Researcher: The target is an isochorismatase family protein from Bacillales: MNIALLIVDMQMDFLQDRPVATASAYINHTAQILRSGGHQVIHIQDVEEAGTISPERLEFIPEIQVEKDDLVVKKTFSNAFWRTDLEQILLDRQIGLVVIAGFDAGNCVLFTYNGAIERGFKAAILQNGILSAKEDLIALTYRDRHVISYPVIEFMVQS

The starting minibinder is: SREEEFRERLRRFAEAILEEEDENGDVSPEELQIARAILEFLRYDDDEWDLIELLMDFTKNGPFR

In silico complex, binder last:
């Protein structure tokens, strides 16, 4: 099964003053497993506030590793599929499983997860790879959605 | 294929757990349940997603945390 990791909204404007080290480490480790297995890593960049806030606040936080073969998809809505090329990108790469990480578990992460399901992809939340302004939304996400860990992903992609 | 390699790795993982129990009796009931469930899914279930869902269940209570 071909896998895409969606790293949602790991940007300065949202996360500059929040603890990001643990989630970023899990995201980076999972991304490296996937890159090594020839799978896709996609960074989702929310640009709704472009032209209103400084360009540097739209940039990804330095804790997130962006590699040359990663893709970047810009969005202006909570659902990363809505009015973007994301669905076509995934179809062209024959993606079966979409793994979703990033910020906010109760907003863009949730809407993107549902967006994937409604489009016929299998979807799972990356365990320890989500953040929220409200901590209880992380626990609710794990309760209500499919959750995958990097050891499971490693079993899927090891050769 | 990628799916065939994944299934084979999981088969070897589950079989190693069962072999350890047979030789030494040193495997928890939870690990035995996991190993048996994997082999049953590998034998009868052709849907890779169902196998992935099984492993995701083990994430909460097993070796894939």
């Amino acid at each position: 099964m071909n896998i895409a990791l969606l790293i949602v909204d790991m940007q300065m404007d949202f996360l500059q003053d929040r603890p990001v080290a643990t989630a970023s480490a899990y995201i980076n480790h999972t991304a490296q497993i996937l890159r090594s297995g020839g799978h896709q890593v996609i960074h989702i960049q929310d640009v709704e506030e472009a032209g209103t806030i400084s360009p540097e606040r739209l940039e990804f936080i330095p804790e997130i590793q962006v590699e040359k073969d990663d893709l970047v998809v810009k969005k202006t809505f909570s659902n990363a599929f809505w009015r973007t090329d994301l669905e076509q990108i995934l179809l062209d790469r024959q993606i079966g499983l979409v793994v979703i990480a990033g910020f906010d578990a109760g907003n863009c992460v949730l809407f993107t997860y549902n967006g994937a399901i409604e489009r016929g992809f299998k979807a799972a939340i990356l365990q320890n790879g989500i953040l929220s302004a409200k901590e209880d939304l992380i626990a609710l996400t794990y309760r209500d959605r499919h959750v995958i860990s990097y050891p499971v992903i490693e079993f899927m992609v090891q050769s | 294929s990628r799916e065939e390699e994944f299934r084979e790795r999981l088969r070897r993982f589950a079989e190693a757990i069962l072999e350890e129990e047979d030789e030494n009796g040193d495997v928890s009931p939870e690990e035995l349940q996991i190993a048996r469930a994997i082999l049953e899914f590998l034998r009868y279930d052709d849907d890779e997603w169902d196998l992935i869902e099984l492993l995701m269940d083990f994430t909460k209570n097993g070796p894939f945390r």

Modeller: All structures and binding effects here are computed from models, not measured.

Researcher: Take R2E/F6Y/E48S. The binder's Arg2 hydrogen-bonds to the target's Asn2 and Gly37 and touches His39, Phe6 lies against target Phe155 and Met156, and Glu48 hydrogen-bonds to the target's Met1 backbone. What is the predicted consequence?

Modeller: Decline, and a steep one. No reliable pose emerges. Three interface residues change together, so none can be blamed individually.

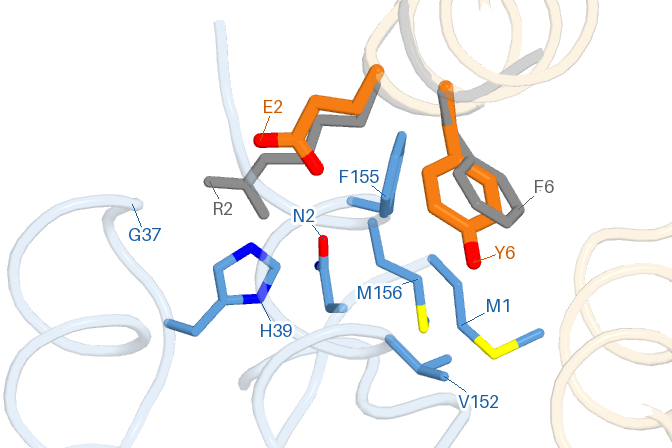
R2E and F6Y, overlaid on the earlier pose near target Asn2, Gly37, Phe155 and Met156, with old side chains gray, new ones orange and target residues blue. Here and below, any dashes link polar atoms that lie close in one sampled model; the text follows the consensus of the predictions, so the two can differ.

Researcher: Met56 rests on the target's His146, Val147 and Ile148. What does M56H do to the interaction?

Modeller: It is predicted to loosen it. Histidine hydrogen-bonds to the Val147 backbone but leaves Ile148, and the binder shifts, losing its contacts from Glu48 to Met1 and Trp49 to Leu97. A flexible, nonpolar chain probably fits better than a polar ring.

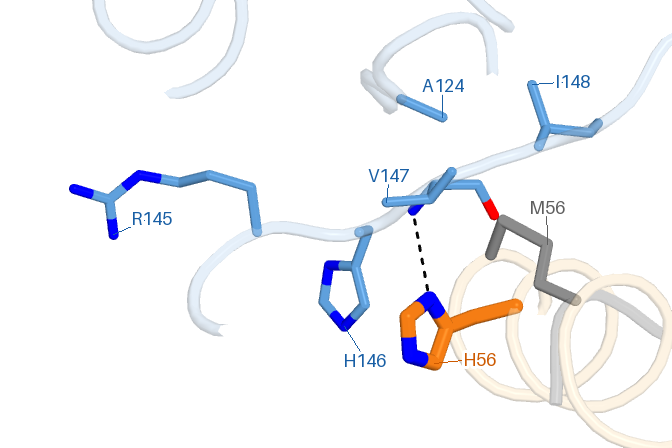
M56H beside target His146, Val147 and Ile148.

Researcher: Glu53 lies against the target's His146, while Asp57 has no stable contact. Should we expect E53K/D57K to improve the binder?

Modeller: Yes, improvement is expected, and this becomes the template. Lys53 only grazes His146, Lys57 stays free, and two contacts elsewhere disappear, so contacts don't explain the gain. Making this acidic binder less negative may help.

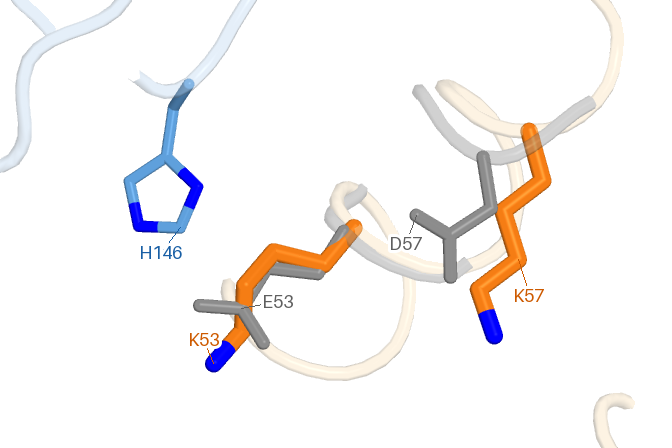
E53K and D57K with target His146.

Researcher: In R2K/A37E/R65N, only Arg2 starts with steady contacts, to the target's Asn2 and Gly37. How does its affinity compare with the template's?

Modeller: It outperforms the template in the prediction and replaces it. Lys2 and Glu37 make no lasting contact, and Asn65 just brushes target Gln127. The cause is unclear, but Arg2's hydrogen bonds appear dispensable.

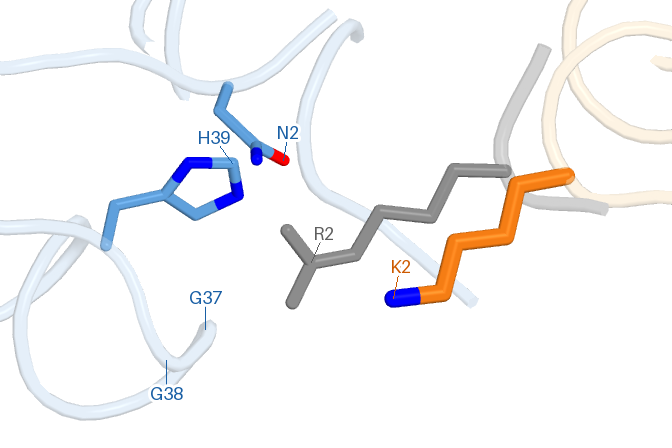
R2K near target Asn2, Gly37 and His39.

Researcher: Ile52 touches the target's Met1 and Met156. What is the prediction for I52V?

Modeller: Unchanged, so the template stays. Valine, one carbon smaller, keeps Met156 and gives up Met1, a contact that seems to contribute little.

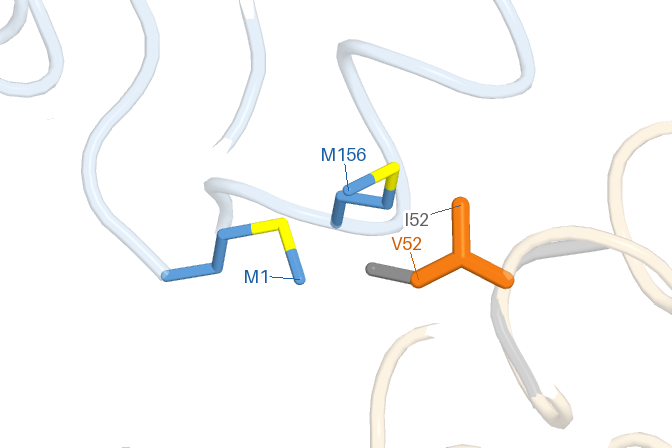
I52V with target Met1 and Met156.

Researcher: Phe13 and Leu55 both meet the target's Phe155. Thr59 sits against target Gln127 and Val147 through Ser149, hydrogen-bonding to the Ser149 backbone. What does F13V/L55F/T59I do?

Modeller: It greatly loosens the modelled interaction. Val13 and Phe55 still reach Phe155, but Ile59 moves toward target Pro151 and Val152, bonding to Ser149 only through its own backbone. Losing threonine's hydroxyl may matter, though the mutations aren't separated.

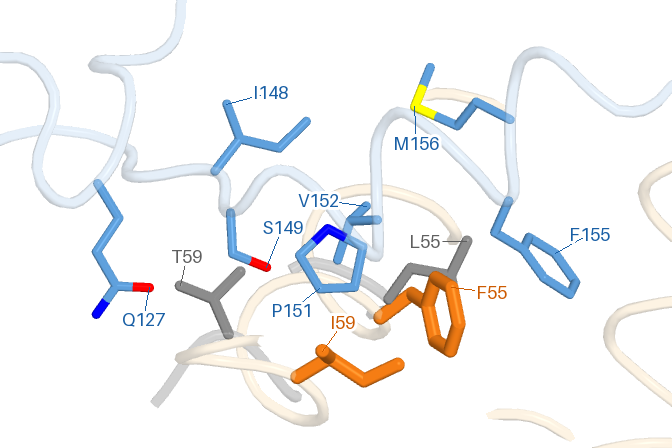
T59I and L55F near target Ser149, Pro151, Val152 and Phe155.

Researcher: Glu48 touches the target's Met1 and hydrogen-bonds to its backbone. Would E48Y be an improvement?

Modeller: No, expect a large decline. Tyrosine contacts target Met1 and Lys122 without that bond, and the binder shifts, pulling Ile52 off Met1 and Met156. Either the added bulk or the lost charge could be unseating this helix.

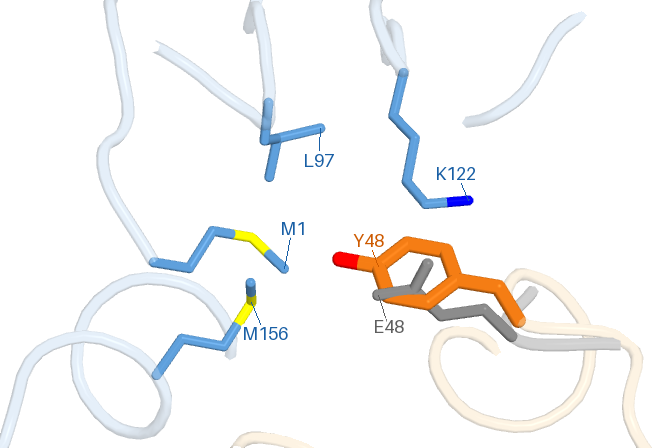
E48Y near target Met1 and Lys122, with the old binder overlaid on the new pose.

Researcher: Glu48 is at the target's Met1, Leu55 at its Phe155, and Lys60 just skims its Tyr142. How does E48W/L55W/K60M compare?

Modeller: Its predicted affinity falls far short of the template's, with no trustworthy pose. Two tryptophans may overcrowd the interface, but their effects can't be told apart.

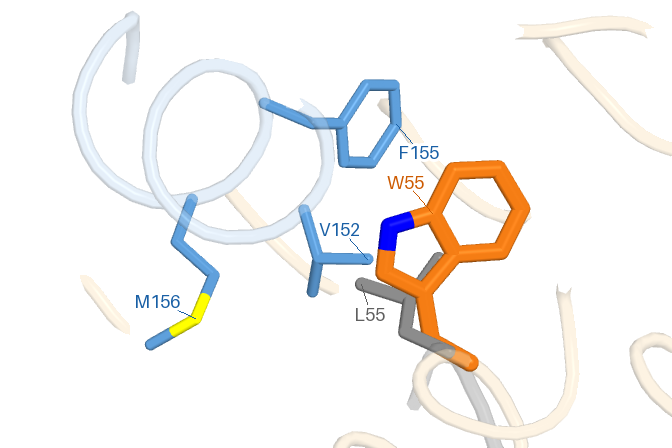
L55W with target Val152, Phe155 and Met156.

Researcher: Arg9 hydrogen-bonds to the backbone of target Phe155 and Gln158, Glu48 to that of Met1, and Trp49 lies across target Leu97, Lys122 and His146. Sum up the prediction for R9L/E48Q/W49Y.

Modeller: A sharp decline, without a settled pose. Leucine cannot make arginine's hydrogen bonds, glutamine drops a charge and tyrosine offers a smaller ring. Any could contribute.

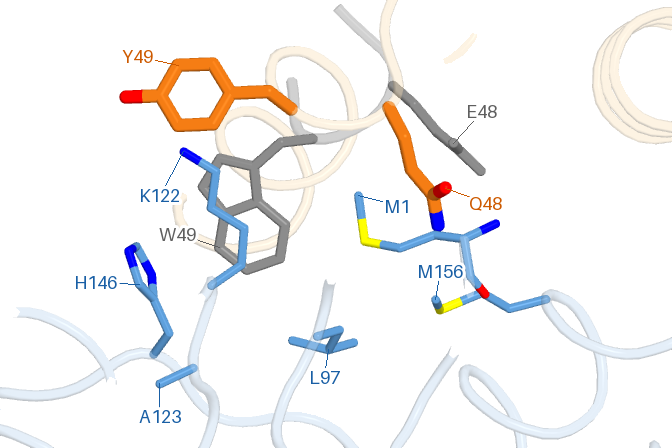
W49Y and E48Q, overlaid on the earlier pose near target Met1, Leu97, Lys122 and His146.

Researcher: What does R9F alone do, given Arg9's bonds to the target's Phe155 and Gln158?

Modeller: It severely loosens the predicted interaction, leaving no clear pose. Arginine probably caps the exposed backbone carbonyls where the target's helix ends, which a nonpolar side chain cannot do.

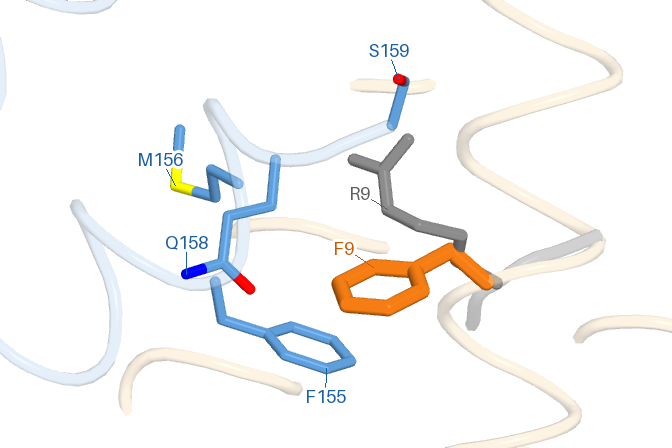
R9F near target Phe155, Met156 and Gln158.

Researcher: Trp49 spans the target's Leu97, Lys122 and His146. Should W49M help?

Modeller: No, expect a major decline. The model finds no convincing placement. Methionine is also hydrophobic, so the site likely needs tryptophan's broad, flat ring to cover all three residues.

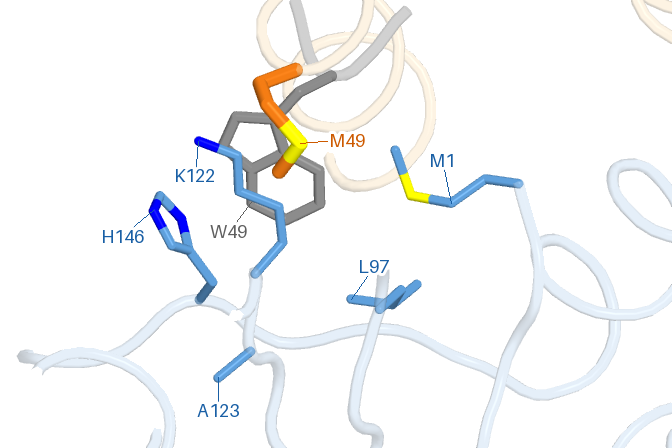
W49M, overlaid on the earlier pose near target Leu97, Lys122 and His146.

Researcher: Phe13 leans on the target's Phe155. How does F13L measure up?

Modeller: It beats the template in predicted affinity and takes its place. Leucine keeps the same contact, so an aromatic pair seems unnecessary. It may fit more comfortably or suit the binder's helix better.

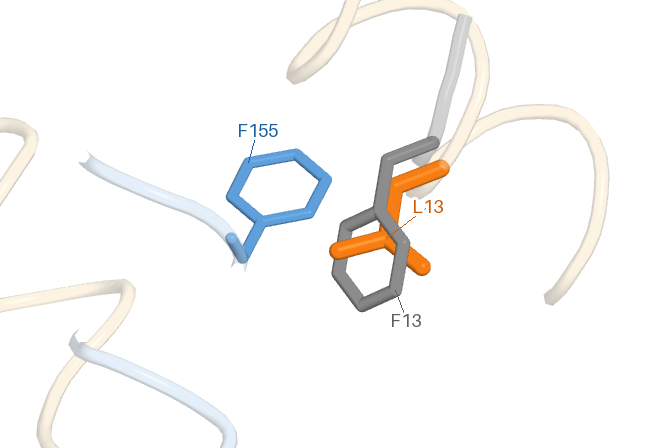
F13L with target Phe155.

Researcher: Glu21 and Ile34 have no steady target partners, and Ile52 touches target Met1 and Met156. What is the prediction for E21Y/I34T/I52V?

Modeller: Improvement, and it becomes the template. Tyr21 and Thr34 stay off the target, while Val52 keeps only Met156. I52V alone was neutral earlier, which hints that the other mutations help indirectly, but the contacts don't show how.

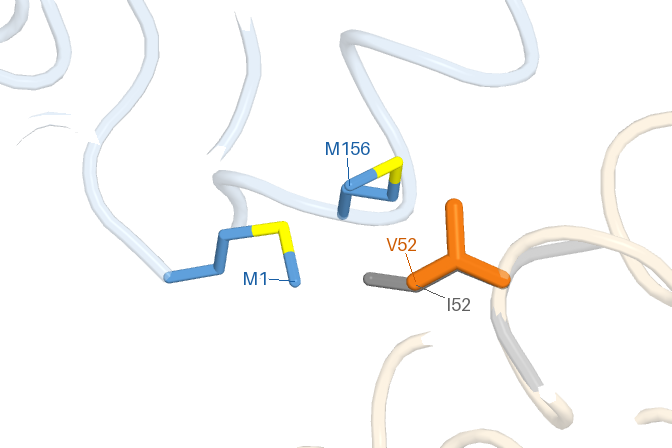
I52V beside target Met1 and Met156.

Researcher: Val52 meets the target's Met156, and Met56 its His146 and Ile148. What does V52M/M56V do?

Modeller: It is predicted to loosen the interaction greatly, and no dependable pose remains. Valine may be too short at 56, or methionine too long at 52.

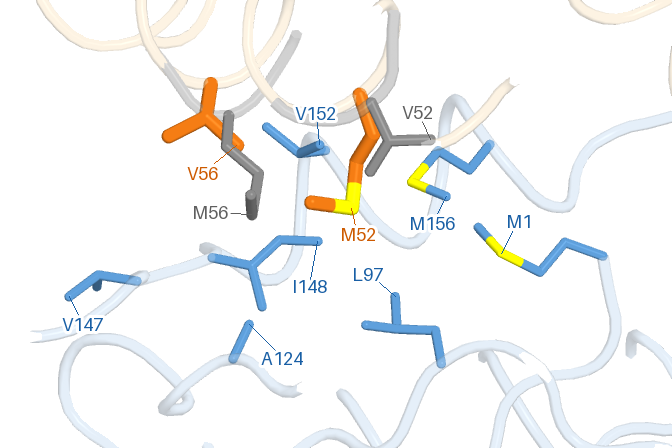
M56V and V52M near target Met1, Ile148 and Met156.

Researcher: Thr59 now hydrogen-bonds to the backbone of target Val147 and Ser149, and touches Gln127. Should we expect a gain from T59G?

Modeller: No, expect a large loss. Glycine only brushes target Gln127, Ser149 and Val152, and the binder's Leu55 loses Met156. Threonine's hydroxyl probably pins the binder to this loop, and glycine may also weaken the helix.

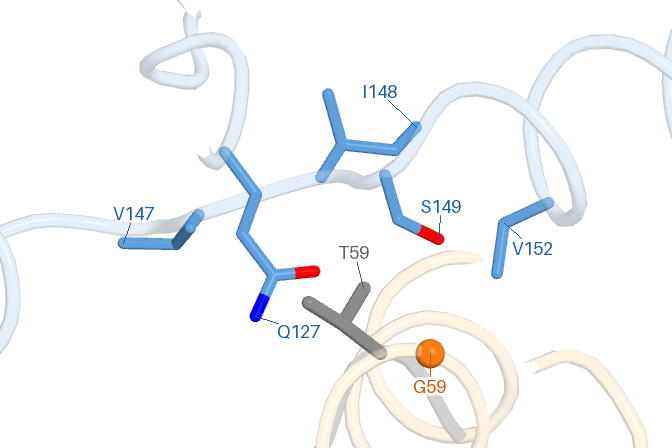
T59G near target Gln127, Val147 and Ser149.

Researcher: Phe6 covers the target's Phe155 and Met156, Glu48 touches its Met1, and Phe58 grazes its Val152. Where does F6L/E48N/F58D stand?

Modeller: Far below the template in predicted affinity, with no credible pose. A smaller residue at 6, lost charge at 48 or an acid near a hydrophobic patch could each be responsible.

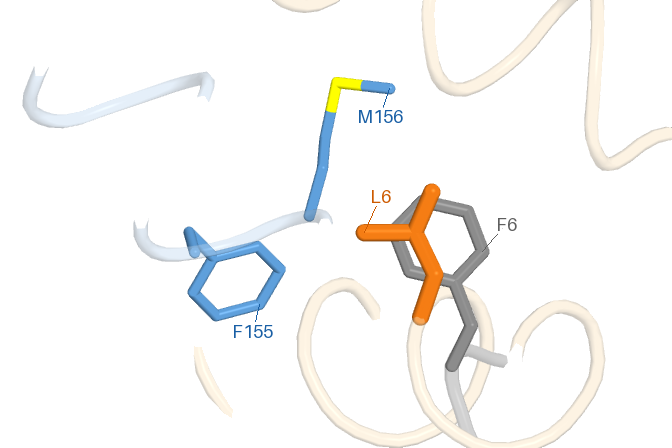
F6L, overlaid on the earlier pose near target Phe155 and Met156.

Researcher: Arg9 hydrogen-bonds to the backbone of target Phe155, Met156 and Gln158, and Leu13 rests on Phe155. Give the predicted consequence of R9K/L13G briefly.

Modeller: A steep decline. Lysine keeps the bonds to Phe155 and Gln158 but misses Met156, glycine loses the target, and the binder's Thr59 loses its Ser149 bond. Both mutations plausibly weaken the hold around Phe155.

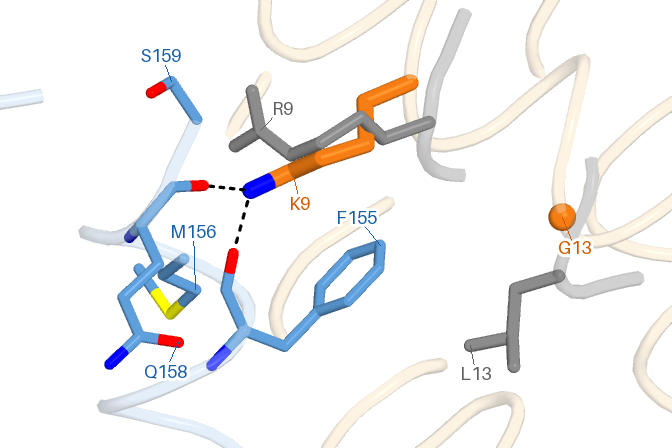
R9K and L13G near target Phe155, Met156 and Gln158.

Researcher: Leu13 touches the target's Phe155, Trp49 its Leu97, Lys122 and His146, and Lys60 nothing consistently. What does L13V/W49S/K60V do?

Modeller: It drastically loosens the predicted interaction, leaving the pose unresolved. Given W49M, losing tryptophan is the likely cause, although the valines may contribute.

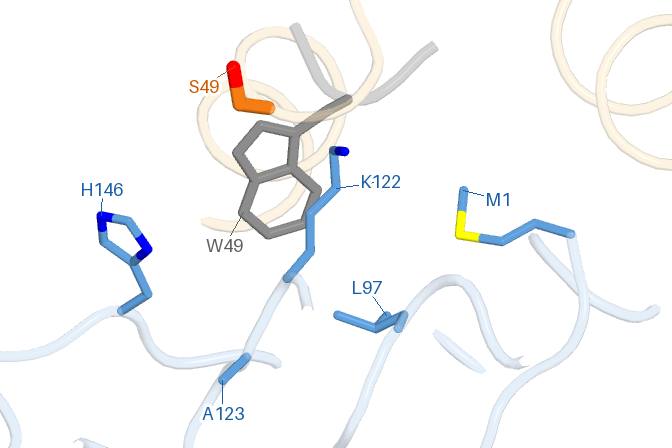
W49S, overlaid on the earlier pose near target Leu97, Lys122 and His146.

Researcher: Which design is best overall?

Modeller: The one carrying E53K/D57K, R2K/A37E/R65N, F13L and E21Y/I34T/I52V. It has a confidently modelled interface and is predicted to bind far better than the start: SKEEEFRERLRRLAEAILEEYDENGDVSPEELQTAREILEFLRYDDDEWDLVKLLMKFTKNGPFN

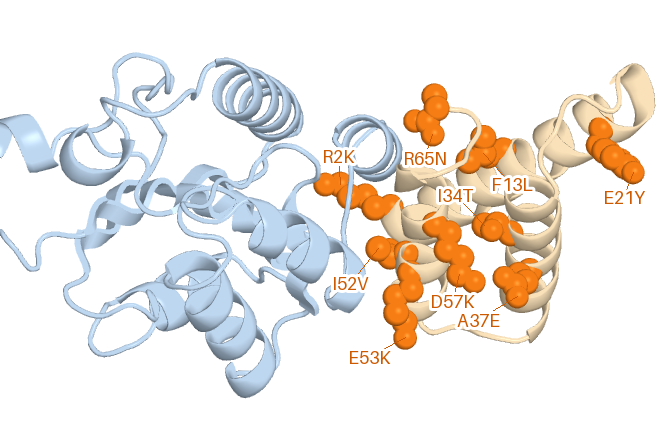
The final complex, with the target pale blue, the binder pale orange and side chains that differ from the start as orange spheres.

Researcher: What does this target want from a binder?

Modeller: The predictions favor hydrophobic cover over the target's Pro151, Val152, Phe155 and Met156, supplied by the binder's Phe6, Leu10, Leu13, Val52, Leu55 and Phe64. Leucine is preferred to phenylalanine at 13, and valine or isoleucine serves at 52.

Around that patch, they favor Arg9 and Thr59 for hydrogen bonds to the target's backbone, a broad Trp49 across target Leu97, Lys122 and His146, and a flexible Met56 against His146 and Ile148. Glu48 is worth keeping beside target Met1, although only its tyrosine replacement was tested alone.

They disfavor a nonpolar residue at 9, an aromatic at 48, a smaller side chain at 49, histidine at 56 and glycine at 59. The predicted gains come from keeping these anchors while trimming position 13 and changing residues at or beyond the edge of the interface.